# Mutational analysis of an antibody Fv designed against a bacterial antitoxin domain protein

The target is a bacterial antitoxin Xre/MbcA/ParS-like toxin-binding domain-containing protein.

Target sequence: MSKINRCGWSKHYARITARAEEVFEDEQVAKNWLKRPNQALGGETPLGLLDTETGAEQVNQVLTRIEYGVYS

Starting Fv, numbered sequentially along each chain: VH: EVQLVESGGGLVKPGGSLRLSCAASGFTDSYGDSHWVRQAPGKGLEWVSSIFPLIGAIYYADSVKGRFTISRDNSGNSLFLQMNSLRVEDTAVYYCARDEPIDDPGGPPEYKMNWGQGTLVTVSS VL: QSVLTQTPSASGTPGQRVTISCSGSRSLIGRSNVYWFQQFPGAAPQLLIYRDNKRPSGVPARFSGSKSDTSASLAISGLRSEDEAHYYCAAWDRSLKALVFGGGTKVTVL

The two are predicted to dock like this:
């Protein structure tokens, strides 16, 4: 794993975790969601996509859709 | 043009079962949040159940927990409500509803919610 | 258990402004998006307002929504006879994991 990928992953993890906790207002629900395969992400886990900017943005888009829907 | 069409309603005796279907057409994605909402004759709207595909969560009203099961097919073209152990109090028109966020580049998605025409469930001896 | 309370009825003459209230707890109204639905007699509900004060495409600008920590309001300016309907507020209760509807308000155009 390159240092660039690991550094980017850490920034994306912090940002995405904070967003998920804000959207769900439940730390455990957010953590479980981040670990679960998601069909809107092609079967990838949200955590598994955080090594790239594109993957992190895909996860953020799903969170934004959740935030703008009935659940929020 | 998006469209939702419920079917499967009818007359059933207490303790019986029915399976409602909601056919979806014209939607551009398969991950819309979906809901069953019912309305007893002359009464207001009552939430029954929701499925949130992007969250991976399903929730039920307390009055139906353990008796009703919401589901969808993988395409998102059909939503179902399996209703078991029906009671007279379950008599209502059952509506399905589904969101449709519209892409808005550079801004938050615009939100829509579409409703079907409803299907009548009558639970009577 | 969460409750959204609406008065059962409201009325006005054509051209007037009618305001419908929806009361609830801070934990429900203050922390959740409020939705409004319009239902004509014999028809399915239709979304009128989402996210407290936003109109989907096709909803006339004379419908507007507003919200405080414990109350949401729907205003109909320039009331028309075709606005005679039932109006329901709704919000998602995060703690109960339930969608809560108000009891509905029948708007009558005199």
């Amino acid at each position: 794993m390159s240092k660039i990928n690991r550094c980017g992953w850490s920034k994306h993890y912090a940002r995405i975790t904070a967003r998920a906790e804000e959207v769900f207002e439940d730390e455990q629900v957010a953590k479980n969601w981040l670990k679960r395969p998601n069909q809107a992400l092609g079967g990838e886990t949200p955590l598994g996509l955080l090594d790239t900017e594109t993957g992190a943005e895909q996860v953020n888009q799903v969170l934004t859709r959740i935030e703008y829907g009935v659940y929020s | 043009e998006v469209q939702l069409v419920e079917s499967g309603g009818g007359l059933v005796k207490p303790g019986g079962s029915l399976r409602l279907s909601c056919a979806a057409s014209g939607f551009t994605d398969s991950y819309g949040d979906s809901h069953w909402v019912r309305q007893a004759p002359g009464k207001g709207l009552e939430w029954v159940s929701s499925i949130f595909p992007l969250i991976g969560a399903i929730y039920y009203a307390d009055s139906v927990k353990g008796r009703f099961t919401i589901s969808r097919d993988n395409s998102g073209n059909s939503l179902f409500l399996q209703m078991n152990s029906l009671r007279v109090e379950d008599t209502a028109v059952y509506y399905c509803a589904r969101d449709e966020p519209i892409d808005d580049p550079g801004g938050p998605p615009e939100y829509k919610m579409n409703w079907g025409q409803g299907t009548l469930v009558t639970v009577s001896s | 258990q969460s409750v959204l309370t609406q008065t059962p009825s409201a009325s006005g003459t054509p051209g007037q402004r009618v305001t419908i209230s929806c009361s609830g707890s801070r934990s429900l109204i203050g922390r959740s998006n409020v939705y409004w639905f319009q239902q004509f007699p014999g028809a399915a509900p239709q979304l009128l307002i989402y996210r407290d004060n936003k109109r989907p495409s096709g909803v006339p600008a004379r419908f507007s929504g507003s919200k405080s920590d414990t109350s949401a309001s729907l205003a109909i300016s320039g009331l028309r006879s075709e606005d005679e309907a039932h109006y329901y507020c709704a919000a998602w209760d995060r703690s109960l994991k339930a969608l809560v509807f108000g009891g509905g308000t029948k708007v009558t155009v005199l």

All structures and binding effects described here are computed predictions, not measurements.

## Trial 1: heavy-chain P108W

Heavy-chain P108W, in CDR-H3, is predicted to be deleterious. Pro108 rests against target Tyr68, whereas the much larger tryptophan only grazes it. The indole probably cannot settle into the space that proline occupies, so its extra surface adds no useful packing.

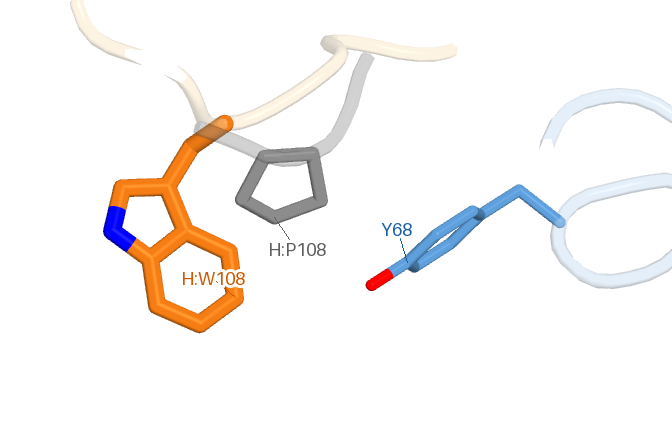
Heavy-chain P108W beside target Tyr68, with the old side chain in gray, the new one in orange and the target in blue. Each close-up shows one of several predicted models, with close polar atoms joined by dashes; the description keeps to bonds found in a majority of the models.

## Trial 2: heavy-chain P108A

Heavy-chain P108A is predicted to be neutral and is not kept. Alanine gives up the packing against target Tyr68 and makes no lasting contact of its own. That packing therefore appears dispensable, which suggests that tryptophan's penalty comes from its bulk.

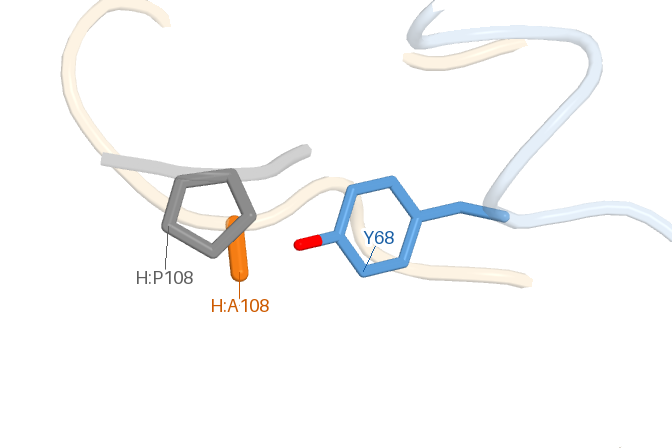
Heavy-chain P108A beside target Tyr68.

## Trial 3: heavy-chain Y31A and P101T

With heavy-chain Y31A and P101T, predicted affinity is lower. In CDR-H1, Tyr31 lies against target Gln39 and Ala40 and hydrogen-bonds to the Gln39 backbone, while alanine only brushes target Arg65. In CDR-H3, Thr101 packs more closely on Arg65 than proline does. Losing the tyrosine plausibly outweighs this gain, although the mutations are not tested separately.

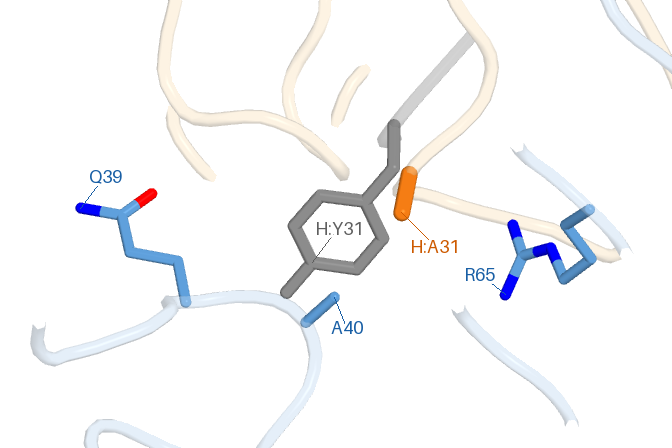
Heavy-chain Y31A with target Gln39, Ala40 and Arg65.

## Trial 4: light-chain R94L and K97L

Light-chain R94L and K97L, both in CDR-L3, are together predicted to be strongly deleterious. Arg94 forms a salt bridge with target Glu25, and Lys97 hydrogen-bonds to target Tyr71. The variant cannot be placed reliably on the target, so its contacts are unknown, but a leucine side chain can supply neither polar interaction.

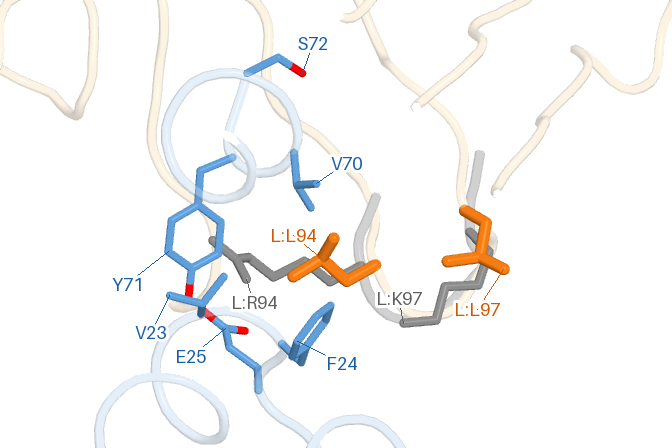
Light-chain R94L and K97L with target residues including Glu25, Tyr71 and Ser72.

## Trial 5: light-chain R51L and R94H

Combining light-chain R51L and R94H lowers predicted affinity. Leu51 in CDR-L2 preserves the packing against target Tyr68. His94 touches target Glu25, Tyr71 and Ser72, but the salt bridge to Glu25 is gone. Histidine is shorter than arginine and mostly uncharged, making the lost charge pair a likely contributor.

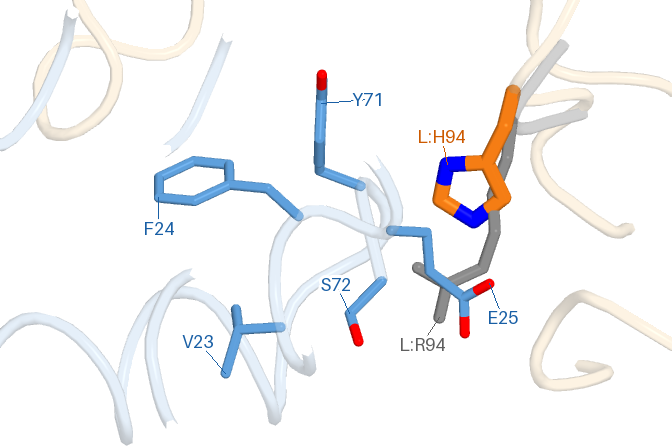
Light-chain R94H with target residues including Glu25, Tyr71 and Ser72.

## Trial 6: heavy-chain I55T

Heavy-chain I55T alone gives much lower predicted affinity. Ile55 in CDR-H2 sits against a hydrophobic cluster of target Phe24, Ile66 and Tyr71, and its backbone hydrogen-bonds to target Arg36. Threonine retains only the Ile66 contact. It is branched like isoleucine but smaller and polar, so this site appears to need a full-sized nonpolar side chain.

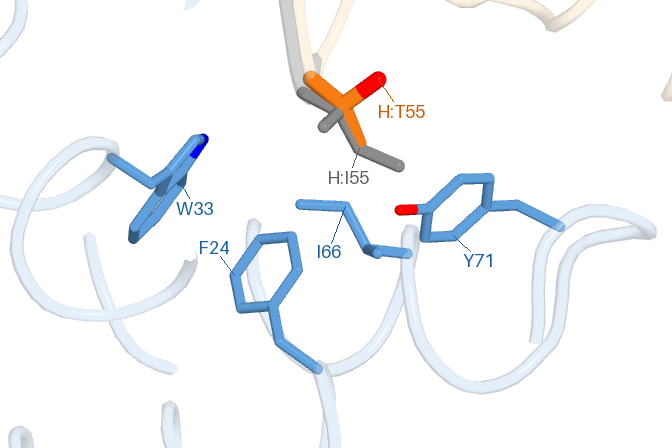
Heavy-chain I55T with target Phe24, Trp33, Ile66 and Tyr71.

## Trial 7: heavy-chain D33R and light-chain K97V

Heavy-chain D33R with light-chain K97V is predicted to be strongly deleterious, and no dependable complex emerges. Asp33 in CDR-H1 only skims target Gly69 and Val70, but a long, positive arginine might crowd that spot. Valine also cannot replace the hydrogen bond from Lys97 to target Tyr71. Either change could be responsible.

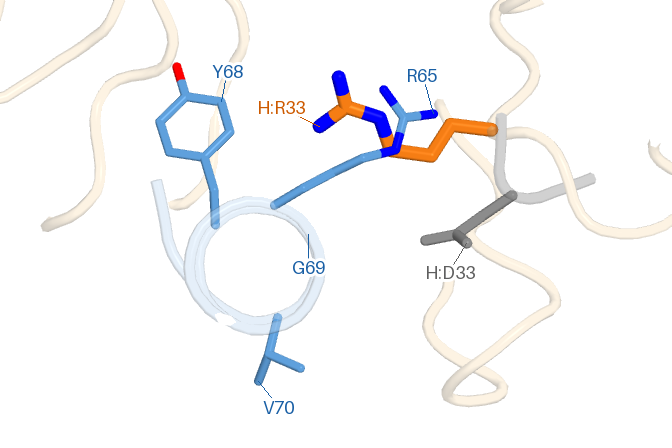
Heavy-chain D33R with target Arg65, Tyr68, Gly69 and Val70.

## Trial 8: heavy-chain Y111I and light-chain R94N

Predicted affinity is lower with heavy-chain Y111I and light-chain R94N. In CDR-H3, Tyr111 contacts target Gly69, whereas isoleucine contacts target Tyr68. Asn94 hydrogen-bonds to the backbone of target Phe24 but gives up the salt bridge to target Glu25. As with histidine, a neutral polar residue seems an incomplete substitute for arginine, though Y111I may share the cost.

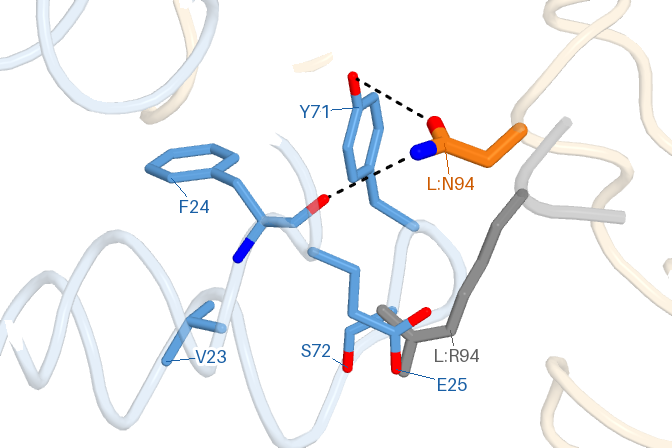
Light-chain R94N with target residues including Phe24, Glu25 and Ser72.

## Trial 9: heavy-chain F52Y and I55L

Heavy-chain F52Y and I55L together are predicted to be strongly deleterious, leaving the binding mode uncertain. Both original CDR-H2 residues press against target Tyr71, and Ile55 also meets target Phe24 and Ile66. The mutations merely add a hydroxyl and move a branch point, which suggests that this hydrophobic patch is sensitive to exact shape.

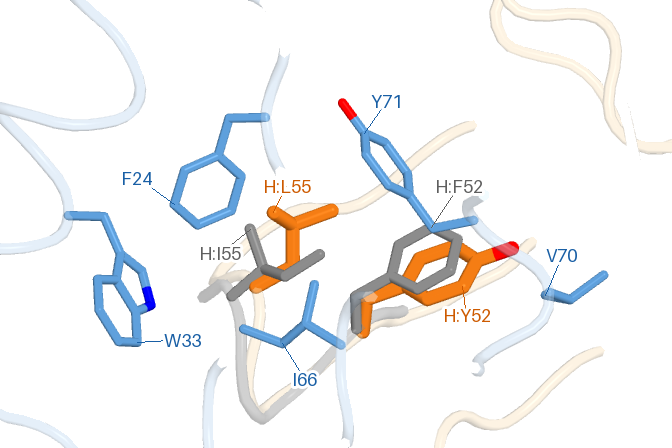
Heavy-chain F52Y and I55L with target residues including Phe24, Ile66, Val70 and Tyr71.

## Trial 10: heavy-chain L54K and D103L

Heavy-chain L54K with D103L is predicted to be beneficial, and this variant replaces the starting Fv as the best design so far. Lys54 in CDR-H2 keeps leucine's backbone hydrogen bonds to target Trp33 and Asn38 and its packing on target Val62, Arg65 and Ile66. In CDR-H3, Asp103 has no stable contact, whereas Leu103 lies along target Gln61, Thr64 and Arg65. This new coverage of the helix may explain the gain, but neither mutation is isolated. Heavy-chain Asp99 also gains a hydrogen bond to the backbone of target Val70.

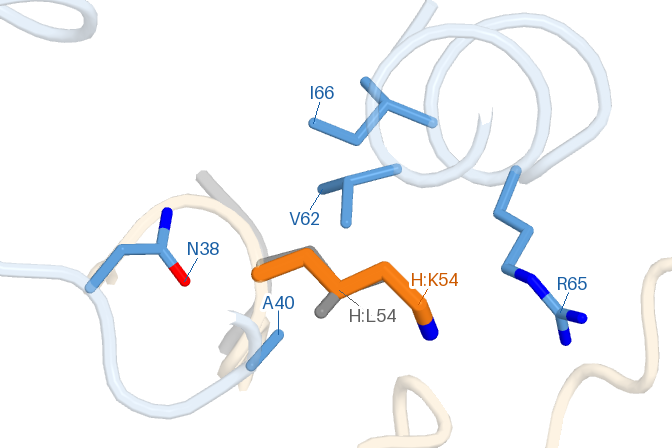
Heavy-chain L54K with target residues including Asn38, Val62, Arg65 and Ile66.

## Trial 11: heavy-chain I55S and light-chain Y35P

Adding heavy-chain I55S and light-chain Y35P makes predicted affinity much lower than in the best design so far. The complex is not modelled with confidence. Serine is probably too small and polar to replace Ile55 against target Ile66 and Tyr71, in line with I55T. In CDR-L1, proline removes a tyrosine that covers target Val70 and hydrogen-bonds to the backbone of target Gly69, and it may distort the binder's backbone.

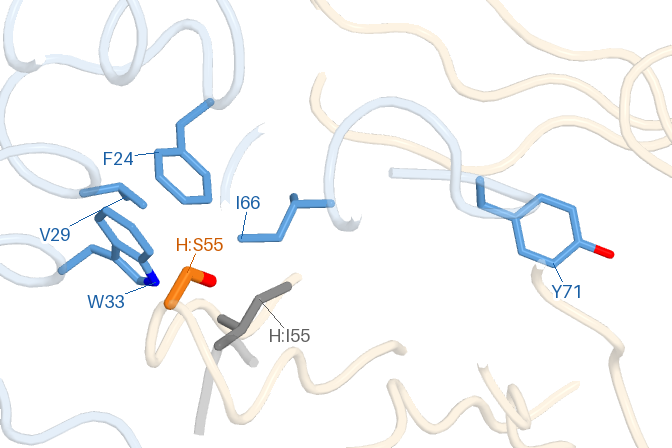
Heavy-chain I55S with target residues including Phe24, Ile66 and Tyr71.

## Trial 12: light-chain W92F

Light-chain W92F, in CDR-L3, gives higher predicted affinity and is carried forward. Tryptophan contacts target Val70 and Tyr71, while phenylalanine contacts only Tyr71. The surrounding packing shifts: heavy-chain Phe52 and Met113 now meet Val70 in place of heavy-chain His35, and heavy-chain Pro101 reaches target Tyr68. The smaller ring may let the target's terminal loop sit more snugly between the two chains.

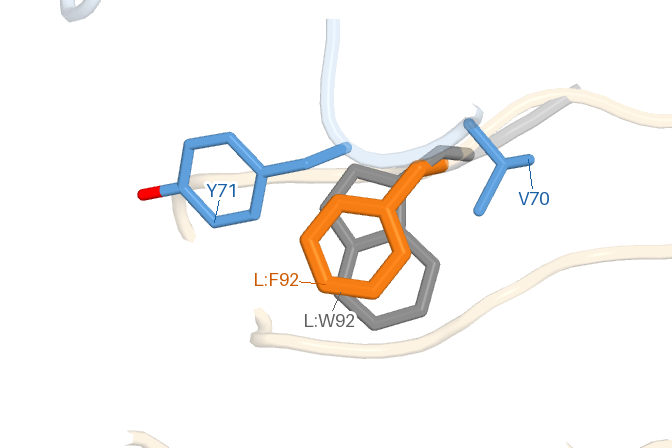
Light-chain W92F with target Val70 and Tyr71.

## Trial 13: heavy-chain Y111Q and light-chain R94Q

Heavy-chain Y111Q with light-chain R94Q is predicted to be strongly deleterious, with no trustworthy bound structure. In the best design so far, Tyr111 rests on target Tyr68 and Gly69, while Arg94 pairs with target Glu25 and hydrogen-bonds to the backbone of target Tyr71. Glutamine offers neither a ring nor a charge, and both losses may matter.

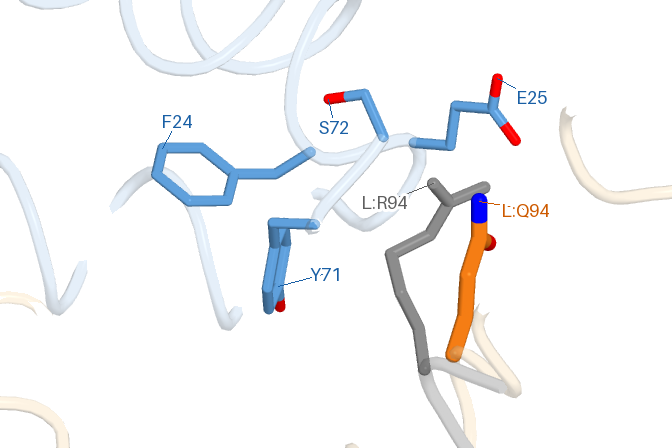
Light-chain R94Q, overlaid on the earlier design's pose, with target Phe24, Glu25, Tyr71 and Ser72.

## Trial 14: heavy-chain Y31N and P109E

Heavy-chain Y31N and P109E give much lower predicted affinity, and the variant's position on the target is unresolved. Asparagine lacks the ring that Tyr31 lays over target Gln39 and Ala40. In CDR-H3, Pro109 contacts target Thr64 and Tyr68, and glutamate there could loosen the loop and bring a charge into a packed site.

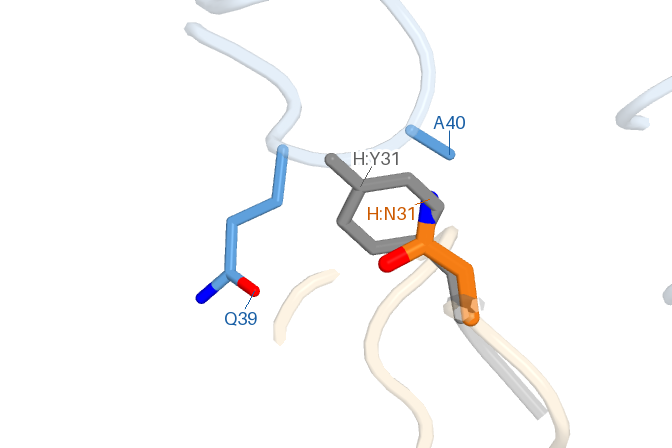
Heavy-chain Y31N, overlaid on the earlier design's pose, with target Gln39 and Ala40.

## Trial 15: heavy-chain Y59M and light-chain L99I

Heavy-chain Y59M and light-chain L99I are together predicted to be strongly deleterious. Met59 in CDR-H2 packs against target Tyr71 and Ile99 in CDR-L3 against target Val70, where the original residues make only marginal contact. These local contacts do not explain the result. The cost may be indirect, since heavy-chain Asp99 loses its hydrogen bond and packing with Val70, and heavy-chain Tyr31 loses target Gln39.

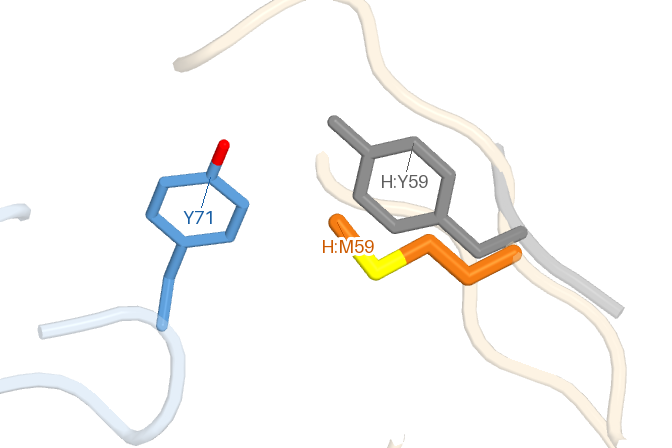
Heavy-chain Y59M beside target Tyr71.

## Trial 16: heavy-chain K54R and light-chain S32R

With heavy-chain K54R and light-chain S32R, predicted affinity is higher, and both are kept. Arg54 preserves lysine's contacts, although its charge lies close to that of target Arg65. In CDR-L1, Ser32 hardly reaches target Ser72, whereas Arg32 forms a salt bridge with target Glu25. Light-chain Arg94 also gains hydrogen bonds to Ser72 and to the backbones of target Val23 and Phe24. The richer polar network around Glu25 is a plausible cause, though the mutations are only tested together.

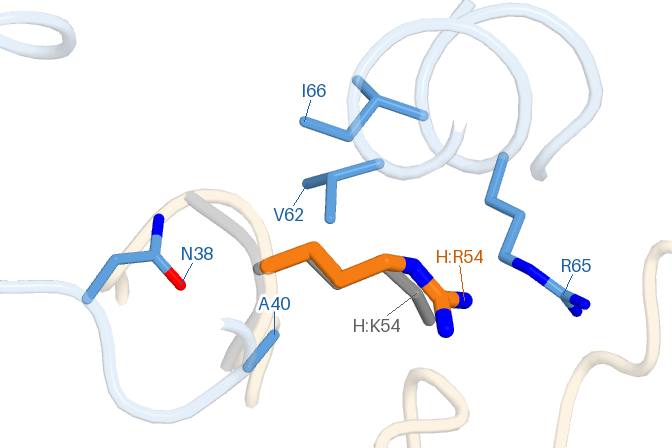
Heavy-chain K54R with target residues including Asn38, Val62, Arg65 and Ile66.

## Trial 17: heavy-chain Y31E and D99H

Heavy-chain Y31E with D99H is predicted to be strongly deleterious and yields no reliable model of the complex. Glutamate replaces the aromatic surface over target Gln39 and Ala40 with a flexible, charged group. In CDR-H3, the bulkier histidine may be unable to reproduce the hydrogen bond between Asp99 and the backbone of target Val70.

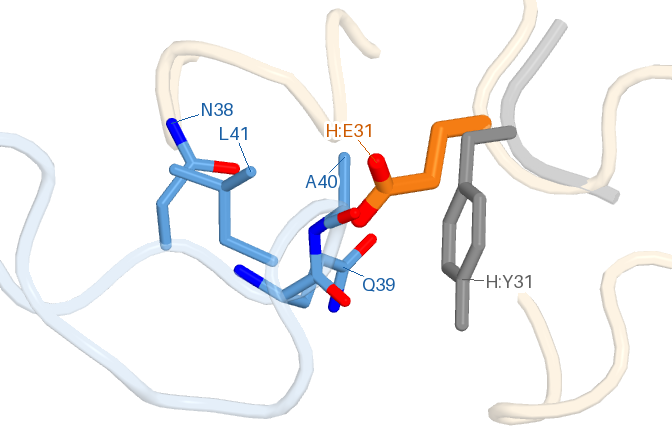
Heavy-chain Y31E with target Asn38, Gln39, Ala40 and Leu41.

## Final design

The best design overall comes from trial 16. It carries heavy-chain L54R (by way of lysine) and D103L, with light-chain S32R and W92F. Its predicted affinity is much higher than that of the starting Fv, and its interface is modelled with confidence.

Final sequence: VH: EVQLVESGGGLVKPGGSLRLSCAASGFTDSYGDSHWVRQAPGKGLEWVSSIFPRIGAIYYADSVKGRFTISRDNSGNSLFLQMNSLRVEDTAVYYCARDEPILDPGGPPEYKMNWGQGTLVTVSS VL: QSVLTQTPSASGTPGQRVTISCSGSRSLIGRRNVYWFQQFPGAAPQLLIYRDNKRPSGVPARFSGSKSDTSASLAISGLRSEDEAHYYCAAFDRSLKALVFGGGTKVTVL

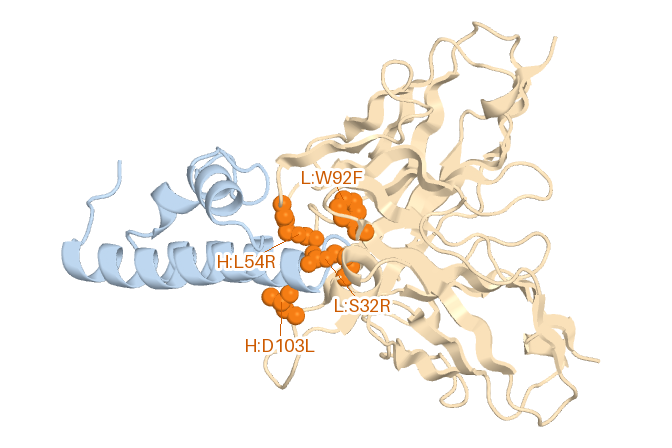
The final complex, with the target in pale blue, the binder in pale orange and side chains that differ from the start as orange spheres.

## What the predictions favor against this target

The predictions favor closely fitted nonpolar side chains around target Phe24, Ile66, Val70 and Tyr71. Single mutations give the clearest evidence: heavy-chain position 55 prefers isoleucine to threonine, and light-chain position 92 prefers phenylalanine to tryptophan. Heavy-chain Phe52 completes this patch, while heavy-chain Asp99 and light-chain Asn33 and Tyr35 hydrogen-bond to the backbone of the target's terminal loop.

Around target Glu25, positive charge is favored, supplied by light-chain Arg31, Arg32 and Arg94. Along the target helix from Gln61 to Ile66, the favored designs use heavy-chain Leu103 and a side chain with substantial aliphatic surface at heavy-chain position 54, while heavy-chain Asp29 pairs with target Arg65. Heavy-chain Tyr31 provides an aromatic cover for target Gln39 and Ala40.

The predictions disfavor small polar residues at heavy-chain position 55 and tryptophan at heavy-chain position 108, where alanine is tolerated. Every variant lacking heavy-chain Tyr31 or Tyr111, or light-chain Arg94 or Lys97, has lower predicted affinity, although each also carries a second mutation. Even conservative changes near target Val70 and Tyr71 call for caution, because they can bring large predicted losses.